# Nanobody design against adenosylcobinamide kinase

An arginine in a loop of the target, adenosylcobinamide kinase from Eubacteriales, offers a binder both a charged side chain and a backbone available for hydrogen bonding. The starting nanobody lays its third binding loop, CDR3, along this stretch, while CDR1, CDR2 and part of the framework meet a neighboring helix. Every structure and outcome here is a computational prediction, not a laboratory measurement.

Target sequence: MILITGGSFQGKTEFAVMRFPERERIVHFEEQVRDWIREGLDPICQTERLVKEHPDSVVVIDEIGSGIVPMNQEERIWREAVGRAGCKIAESAVEVYRVMSGIGIRIK

Starting nanobody: QLQLVESGGGLVQAGGSLRLSCTASGSSDLMGWFRQGPGKEREFVAYINIGSGITYYADSVKGRFTISRDNAKNTLYLQMNSLKSEDTAVYYCAADTLTRISKNVWGKGTRVTVSS

Predicted complex (target, then binder):
């Protein structure tokens, strides 16, 4: 598994496609986490299942924990869950990249 | 199911030009070109984000190759100028719909041979 992270609109998905063109991609994982929360599912359990079912995939996640503090509790719950899910993926990933302005920097 | 058909490959002398075409049977969010030289892995050449119009190029082709598309025909183009022998490869059109779980859809490729 490969993890690609960075701020919104930094070119993460484009980096994933250019660097790992042969791999399956799981994009907008932060929105998948939001959907699981809204469905009443445990996003960490669902993330562990995803890692087992898609061991060779590239996962793309927005870094949503930096910047302005969320205005409501639903957003806070979501931010925390994305952070924890991202850490779970990073533990299983063989490579981790952070993308800024279209430039990917390997950090694991 | 999305299908991609490349055309325009051939034999060309170094310093020459070719224009590759890729016709898509449906919509996608990213389209681009990759190439595979003899004994090499498939490598990135150029990409275009369909929504934003932003283009990306490999350093080895920047300034020589231009990616563009005709939205009405669902056709992607690669204009290749100042061709070099190292540009010899099979060129593949690629597209991705950027659904939550996706892979590139690949064309069958078109061969470009640059003679010195």
């Amino acid at each position: 598994m490969i993890l690609i992270t960075g701020g919104s609109f930094q070119g993460k998905t484009e980096f994933a496609v250019m660097r790992f063109p042969e791999r399956e991609r799981i994009v907008h994982f932060e929105e998948q986490v939001r959907d699981w929360i809204r469905e009443g599912l445990d996003p960490i359990c669902q993330t562990e299942r995803l890692v087992k079912e898609h061991p060779d995939s590239v996962v793309v996640i927005d870094e949503i924990g930096s910047g302005i503090v969320p205005m409501n509790q639903e957003e806070r719950i979501w931010r925390e869950a994305v952070g924890r899910a991202g850490c779970k993926i990073a533990e299983s990933a063989v490579e981790v990249y952070r993308v800024m302005s279209g430039i990917g920097i390997r950090i694991k | 199911q999305l299908q991609l058909v490349e055309s325009g490959g051939g034999l060309v002398q170094a310093g020459g030009s070719l224009r590759l075409s890729c016709t898509a049977s449906g919509s996608s969010d990213l389209m681009g070109w990759f190439r595979q030289g003899p004994g090499k892995e498939r490598e990135f050449v150029a990409y275009i984000n369909i929504g934003s119009g932003i283009t990306y190029y490999a350093d080895s082709v920047k300034g020589r190759f231009t990616i563009s598309r005709d939205n009405a025909k669902n056709t992607l183009y690669l204009q290749m100028n100042s061709l070099k022998s190292e540009d010899t490869a099979v060129y593949y059109c690629a597209a991705d719909t950027l659904t939550r779980i996706s892979k590139n859809v690949w064309g069958k490729g078109t061969r470009v041979t640059v003679s010195s």

Residues are numbered sequentially along each chain, not by an antibody scheme. Changes are always in the binder and are made to the parent, the best design so far.

1. In CDR3, Ser102 makes a backbone hydrogen bond with target Arg25, and Lys103 rests against target Glu24. What do S102Q and K103R do? Predicted affinity falls, and the starting nanobody remains the parent. Gln102 adds packing against target Arg25 and Val27, and Arg103 forms a salt bridge with Glu24. However, binder Asp96 loses its salt bridge to Arg25 and binder Ile101 leaves target Ile26, losses that may outweigh the gains.

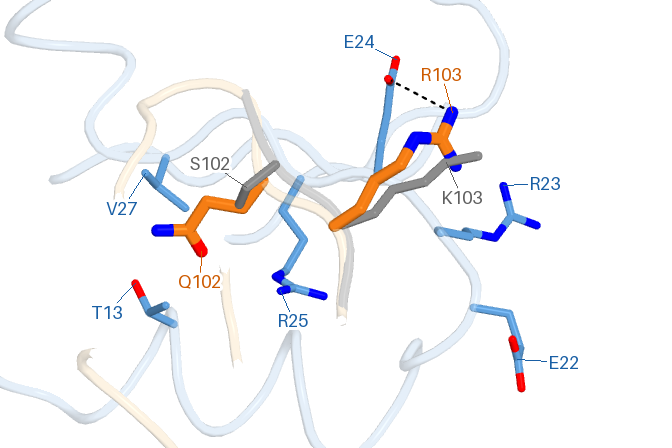
S102Q and K103R near target Glu24, Arg25 and Val27, with old side chains gray, new ones orange and target residues blue. In every panel, a dashed line is a polar contact in that particular model; the text goes by what most predictions agree on, which may be fewer bonds.

2. Binder Leu30, in CDR1, touches target Val17. In CDR3, Leu98 grazes target Thr13 and Val27, Ile101 meets target Glu24, Ile26 and His54, and Asn104 hydrogen-bonds to target Arg25 and the Pro21 backbone. How does a design with L30S, L98F, I101N and N104W fare? It underperforms badly in silico and is dropped. It cannot be placed reliably on the target, so no contacts explain the result, though tryptophan may fit poorly where asparagine bonds.

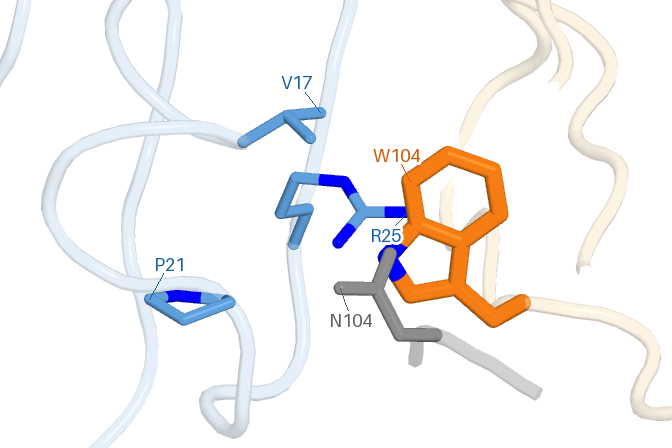
N104W beside target Val17, Pro21 and Arg25.

3. What follows from pairing L98G with S102Q, where Leu98 skims target Thr13 and Val27 and Ser102 bonds to the backbone of target Arg25? Predicted affinity rises, and this design becomes the parent. Gln102 keeps the backbone bond and reaches Val27, Gly98 makes no lasting contact, and binder Leu30 gains target Thr13 and Glu14. The contacts lost in design 1 are lost here too, so they seem dispensable. Glycine may let the loop settle while glutamine adds packing, but neither change is tested alone.

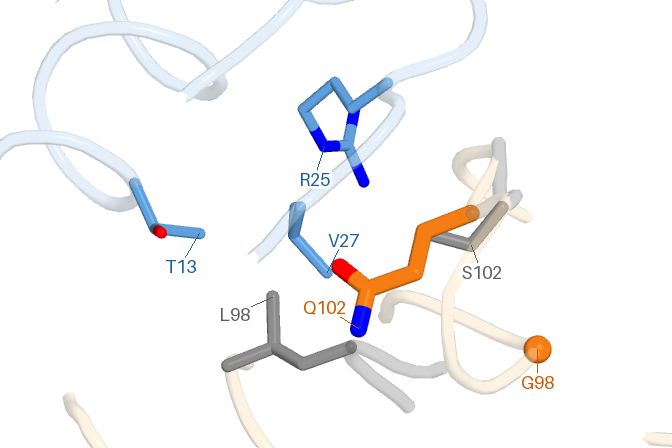
S102Q and L98G with target Thr13, Arg25 and Val27.

4. Binder Leu30 now lies against target Thr13, Glu14 and Val17, and Gln102 against target Arg25 and Val27. Around CDR2, Asn49 hydrogen-bonds to target Glu14, and Tyr56 covers target Glu14 and Met18. What happens with L30M, N49Y, Y56M and Q102W? The design is predicted to bind far more weakly, and the parent stays. No dependable binding arrangement emerges. The new rings may crowd the interface, but the cause is unresolved.

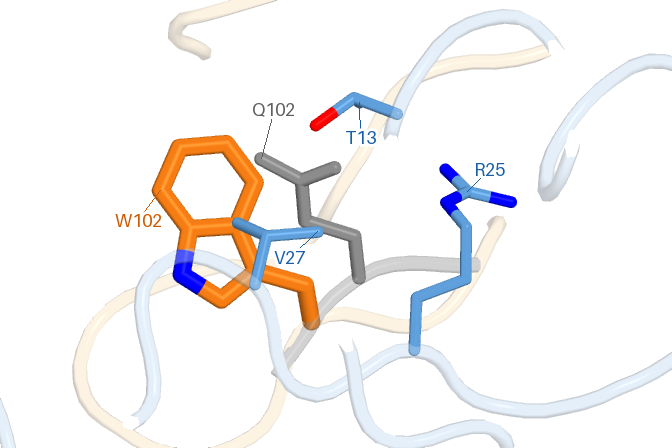
Q102W near target Thr13, Arg25 and Val27.

5. With Leu30 and Asn49 on the target's Glu14 helix, Gln102 at target Arg25 and Val27, and Lys103 at target Glu24, what is the effect of L30Q, N49K, Q102H and K103M? Predicted affinity falls steeply, and nothing is kept. The binder's position is too uncertain to read contacts from. Lysine near the acidic Glu14 looks complementary, but any benefit is not enough in this combination.

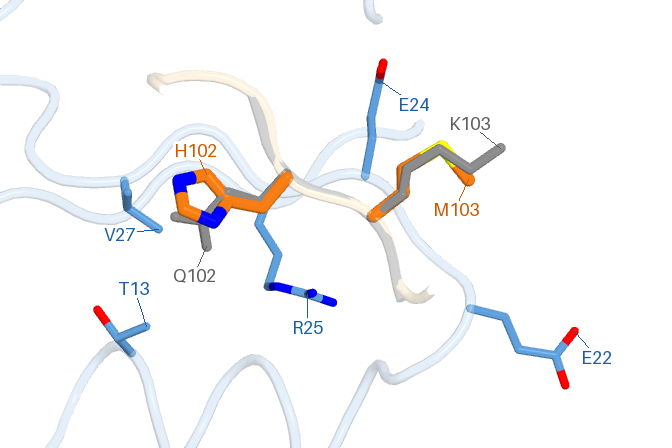
Q102H and K103M alongside target Glu24, Arg25 and Val27.

6. In CDR3, Arg100 pairs backbones with target Val27, leans on target Glu31 and forms a salt bridge with target Asp35. Binder Tyr47 touches target Val17, Asn49 bonds to target Glu14, and Asn104 to target Pro21 and Arg25. How do Y47W, N49Y, R100V and N104W compare with the parent? They underperform by a wide margin in silico and are discarded. The modelled complex is unreliable, though losing a positive charge beside an acidic helix plausibly contributes.

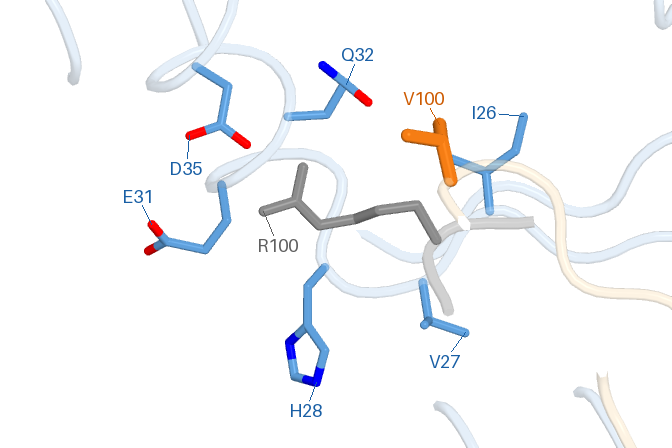
R100V facing target Val27, Glu31 and Asp35.

7. Binder Leu30 and Tyr47 share target Val17, Thr99 brushes target Val27, and Arg100 reaches target Glu31 and Asp35. What comes of L30S, Y47E, T99D and R100A? Binding is predicted to be much weaker, so the parent stands. There is no trustworthy placement to inspect, but adding acids and removing an arginine probably suits this acidic site poorly.

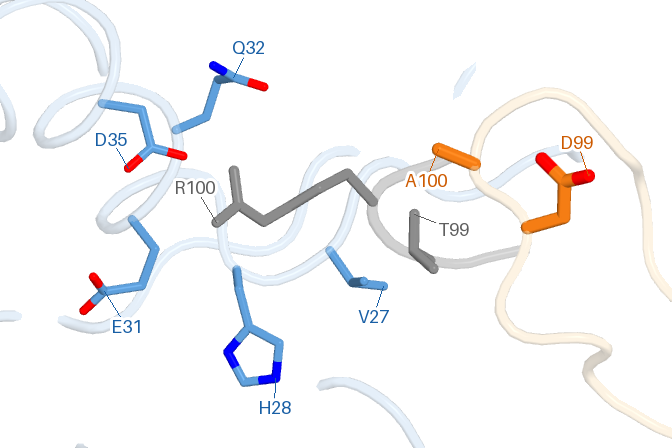
R100A and T99D, laid onto the parent's pose, near target Val27, Glu31 and Asp35.

8. What if R100I and N104V put branched hydrocarbons in place of the arginine at target Val27, Glu31 and Asp35 and the asparagine at target Pro21 and Arg25? Predicted affinity falls sharply, and neither change is retained. Ile100 makes only glancing contacts, losing the salt bridge and backbone bond, while Val104 touches Pro21 without hydrogen bonding. Binder Asp96 regains its bridge to Arg25, which apparently cannot replace those polar contacts.

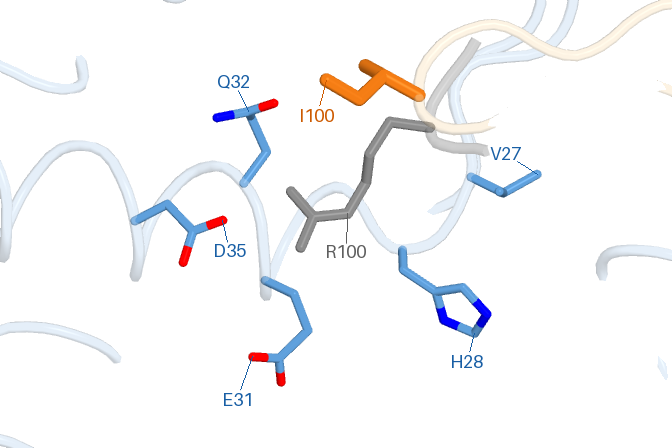
R100I with target Val27, Glu31, Gln32 and Asp35.

9. Binder Ile54, in CDR2, and Gly98 have no regular partner, whereas Gln102 meets target Arg25 and Val27, and Lys103 meets target Glu24. Where do I54R, G98E, Q102I and K103R lead? The design greatly underperforms in silico and is set aside. Its orientation is unresolved, so contacts give no explanation. One possibility is that glutamate restricts a loop shape that glycine allows.

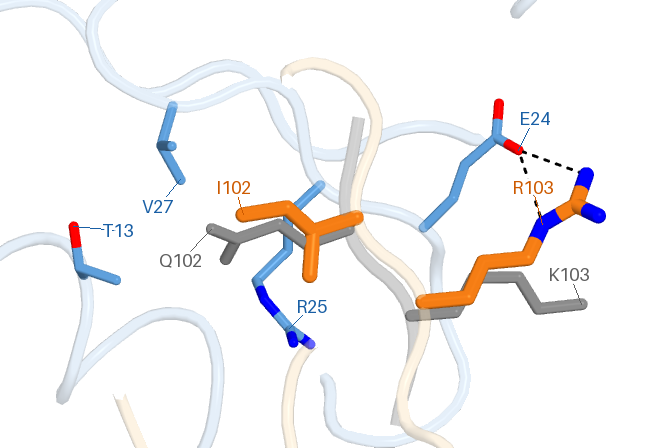
Q102I and K103R beside target Glu24, Arg25 and Val27.

10. Binder Leu30 and Tyr47 sit on the target's Val17 helix, Arg100 spans target Val27, Glu31 and Asp35, and Ile101 touches target Glu24. What results from L30I, Y47F, R100P and I101V? The design is predicted to bind much more weakly and is not adopted. Ile30 meets target Glu14, Phe47 meets target Glu14 and Met18, and Val101 adds target Ile26 and His54, but Pro100 only skims the surface. Proline has neither a charge nor a backbone NH, making the lost Arg100 contacts the likeliest cause.

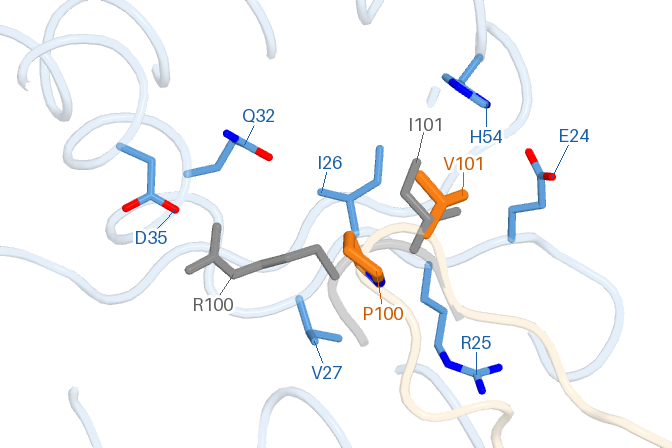
R100P and I101V among target Glu24, Ile26, Val27, Asp35 and His54.

11. Binder Asp96 and Thr99 lightly touch target Arg25 and Val27, respectively. Lys103 rests on target Glu24, and Asn104 bonds to target Pro21 and Arg25. What do D96P, T99G, K103R and N104T bring? The design outperforms the parent in silico and replaces it. Arg103 adds a salt bridge to Glu24, and Thr104 preserves the hydrogen bonds. Pro96 and Gly99 remain marginal contacts and may act through loop shape. Credit cannot be assigned singly, especially as K103R also appears in design 1.

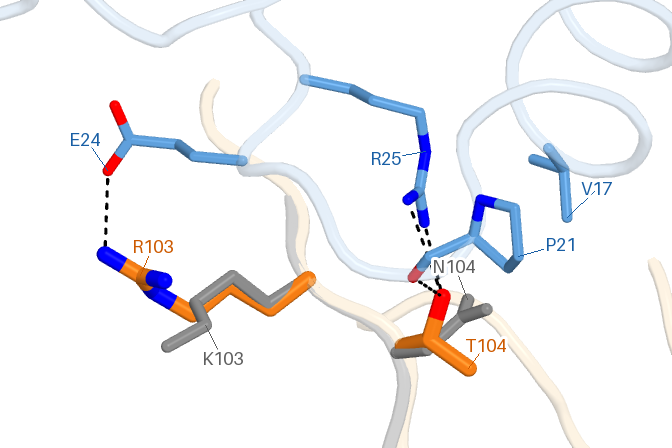
N104T and K103R near target Pro21, Glu24 and Arg25.

12. Binder Pro96 grazes target Arg25, Gly98 has no stable contact, Gln102 meets target Arg25 and Val27, and Thr104 bonds to target Pro21 and Arg25. What happens when P96D, G98L, Q102S and T104N restore the starting residues? Predicted affinity falls a long way, and the parent is kept. Asp96 bridges to Arg25 again, but Ser102 misses Val27. Binder Arg103 trades its salt bridge for a bond to the backbone of target Glu22, and binder Trp106 loses its contact with Glu22. The Arg103 bridge thus seems to depend on the surrounding loop.

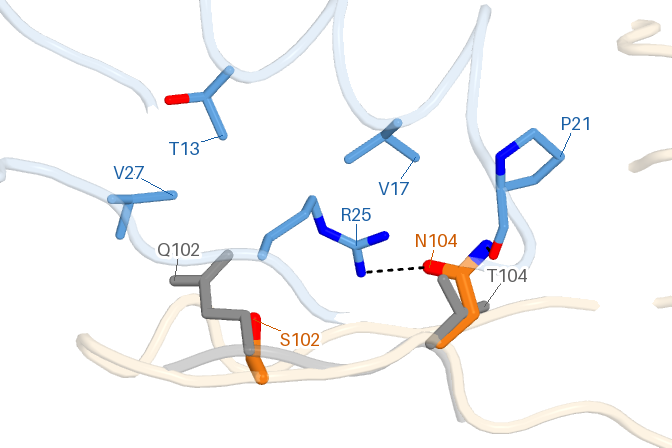
Q102S and T104N with target Pro21, Arg25 and Val27.

13. Binder Tyr56 covers target Glu14 and Met18, Gly99 and Gln102 lie by target Val27, and Arg103 bridges to target Glu24. How do Y56E, G99Y, Q102Y and R103K perform? They underperform heavily in silico and go no further. Tyr102 and Lys103 preserve their predecessors' contacts, but Glu56 and Tyr99 find no steady partner, and binder Arg100 slips off target Glu31. Repulsion between Glu56 and target Glu14, or a loop distorted by Tyr99, could be responsible.

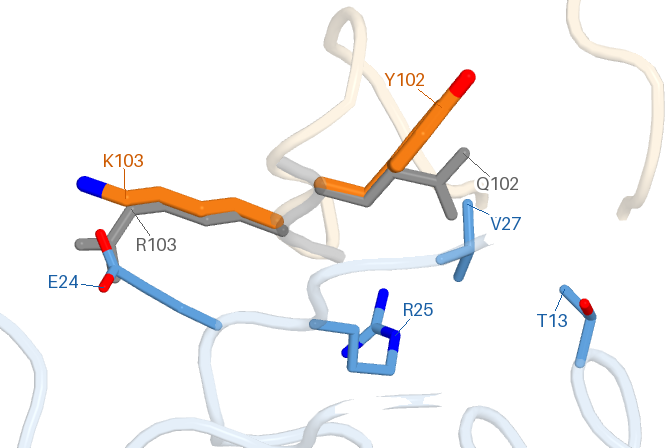
Q102Y and R103K next to target Glu24, Arg25 and Val27.

14. Within CDR3, Gly99 and Gln102 adjoin target Val27, Arg103 pairs with target Glu24, and Thr104 bonds to target Pro21 and Arg25. What is the effect of G99S, Q102S, R103K and T104N? Much weaker binding is predicted, leaving the parent in place. Ser102 gains a hydrogen bond to Arg25, but its packing against Val27, the Glu24 salt bridge and binder Trp106's contact with target Glu22 all disappear. Design 12 shares these losses, suggesting that Gln102, Thr104 or both support this arrangement.

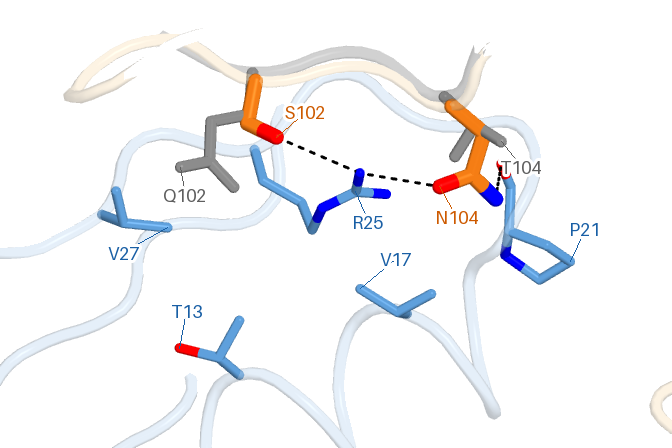
Q102S and T104N beside target Val17, Pro21, Arg25 and Val27.

15. Binder Leu30 touches target Glu14, Tyr56 covers target Glu14 and Met18, Pro96 brushes target Arg25, and Arg103 bridges to target Glu24. What follows from L30I, Y56G, P96V and R103K? Predicted affinity is about level, and the parent is retained. Gly56 has no steady contact and Lys103 makes no salt bridge, while Ile30 adds target Thr13 and Val96 reaches target Val17. The new packing may offset the losses, or those contacts may matter little.

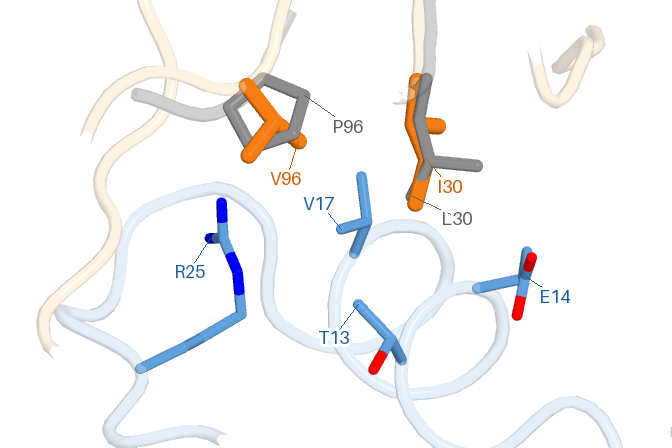
L30I and P96V near target Thr13, Glu14, Val17 and Arg25.

16. Binder Asn49 bonds to target Glu14, Ile101 touches target Glu24, Gln102 meets target Arg25 and Val27, and Thr104 bonds to target Pro21 and Arg25. How does a design with N49V, I101K, Q102Y and T104Q fare? It underperforms severely in silico and is dropped. Without a credible docked structure, the reason stays open. Valine cannot make asparagine's side-chain hydrogen bond, and glutamine may be too long for position 104.

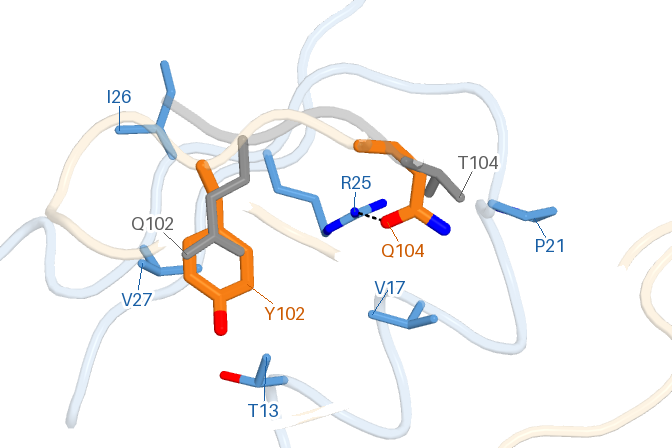
Q102Y and T104Q with target Pro21, Arg25 and Val27.

17. What do R100G and T104S do, given that Arg100 engages target Val27, Glu31 and Asp35, and Thr104 bonds to target Pro21 and Arg25? Predicted affinity falls greatly, and the parent stays. Ser104 keeps the hydrogen bonds, whereas Gly100 loses the arginine's contacts. Binder Gln102 also shifts from Val27 toward Arg25, and binder Trp106 leaves target Glu22. Removing the arginine is the more likely cause, although T104S may contribute.

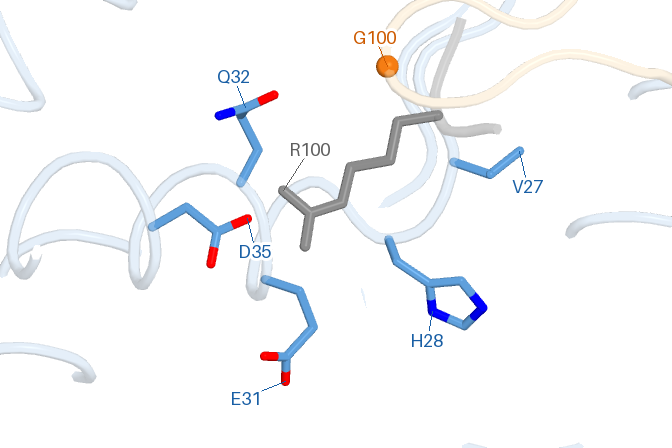
R100G facing target Val27, Glu31 and Asp35.

The best design overall is design 11, which is predicted to bind far more tightly than the starting nanobody. It carries D96P, L98G, T99G, S102Q, K103R and N104T, all in CDR3.

Final nanobody: QLQLVESGGGLVQAGGSLRLSCTASGSSDLMGWFRQGPGKEREFVAYINIGSGITYYADSVKGRFTISRDNAKNTLYLQMNSLKSEDTAVYYCAAPTGGRIQRTVWGKGTRVTVSS

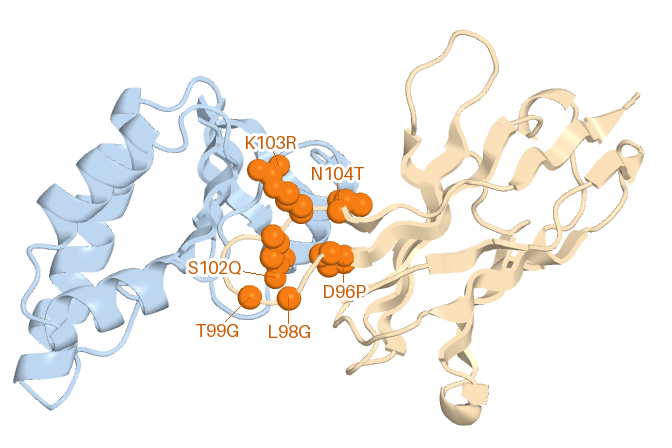
The whole final complex, with the target pale blue, the binder pale orange and side chains that differ from the start as orange spheres.

The predictions favor a CDR3 that pairs its backbone with target Arg25 and Val27 and offers positive charge to the acids on either side. Arginine at binder position 100, reaching target Glu31 and Asp35, has the strongest support: every design replacing it is predicted to bind far more weakly, although each has other changes too. The favored loop also has glutamine at 102 to reach Val27, a small hydrogen-bonding threonine at 104 for target Pro21 and Arg25, and glycines at 98 and 99, probably for shape. Arginine at 103 suits target Glu24 but appears replaceable.

Elsewhere, the favored binder keeps hydrophobic or aromatic residues at 30, 34, 44, 47 and 106 against the target's Glu14 helix and Pro21, with Asn49 bonding to target Glu14 and Arg42 bridging to target Glu22. Binder Tyr56 can be spared in at least one combination. The predictions disfavor combinations that add acids facing this acidic site, replace Asn49 or Arg100, or put a bulky or purely hydrophobic side chain at 104.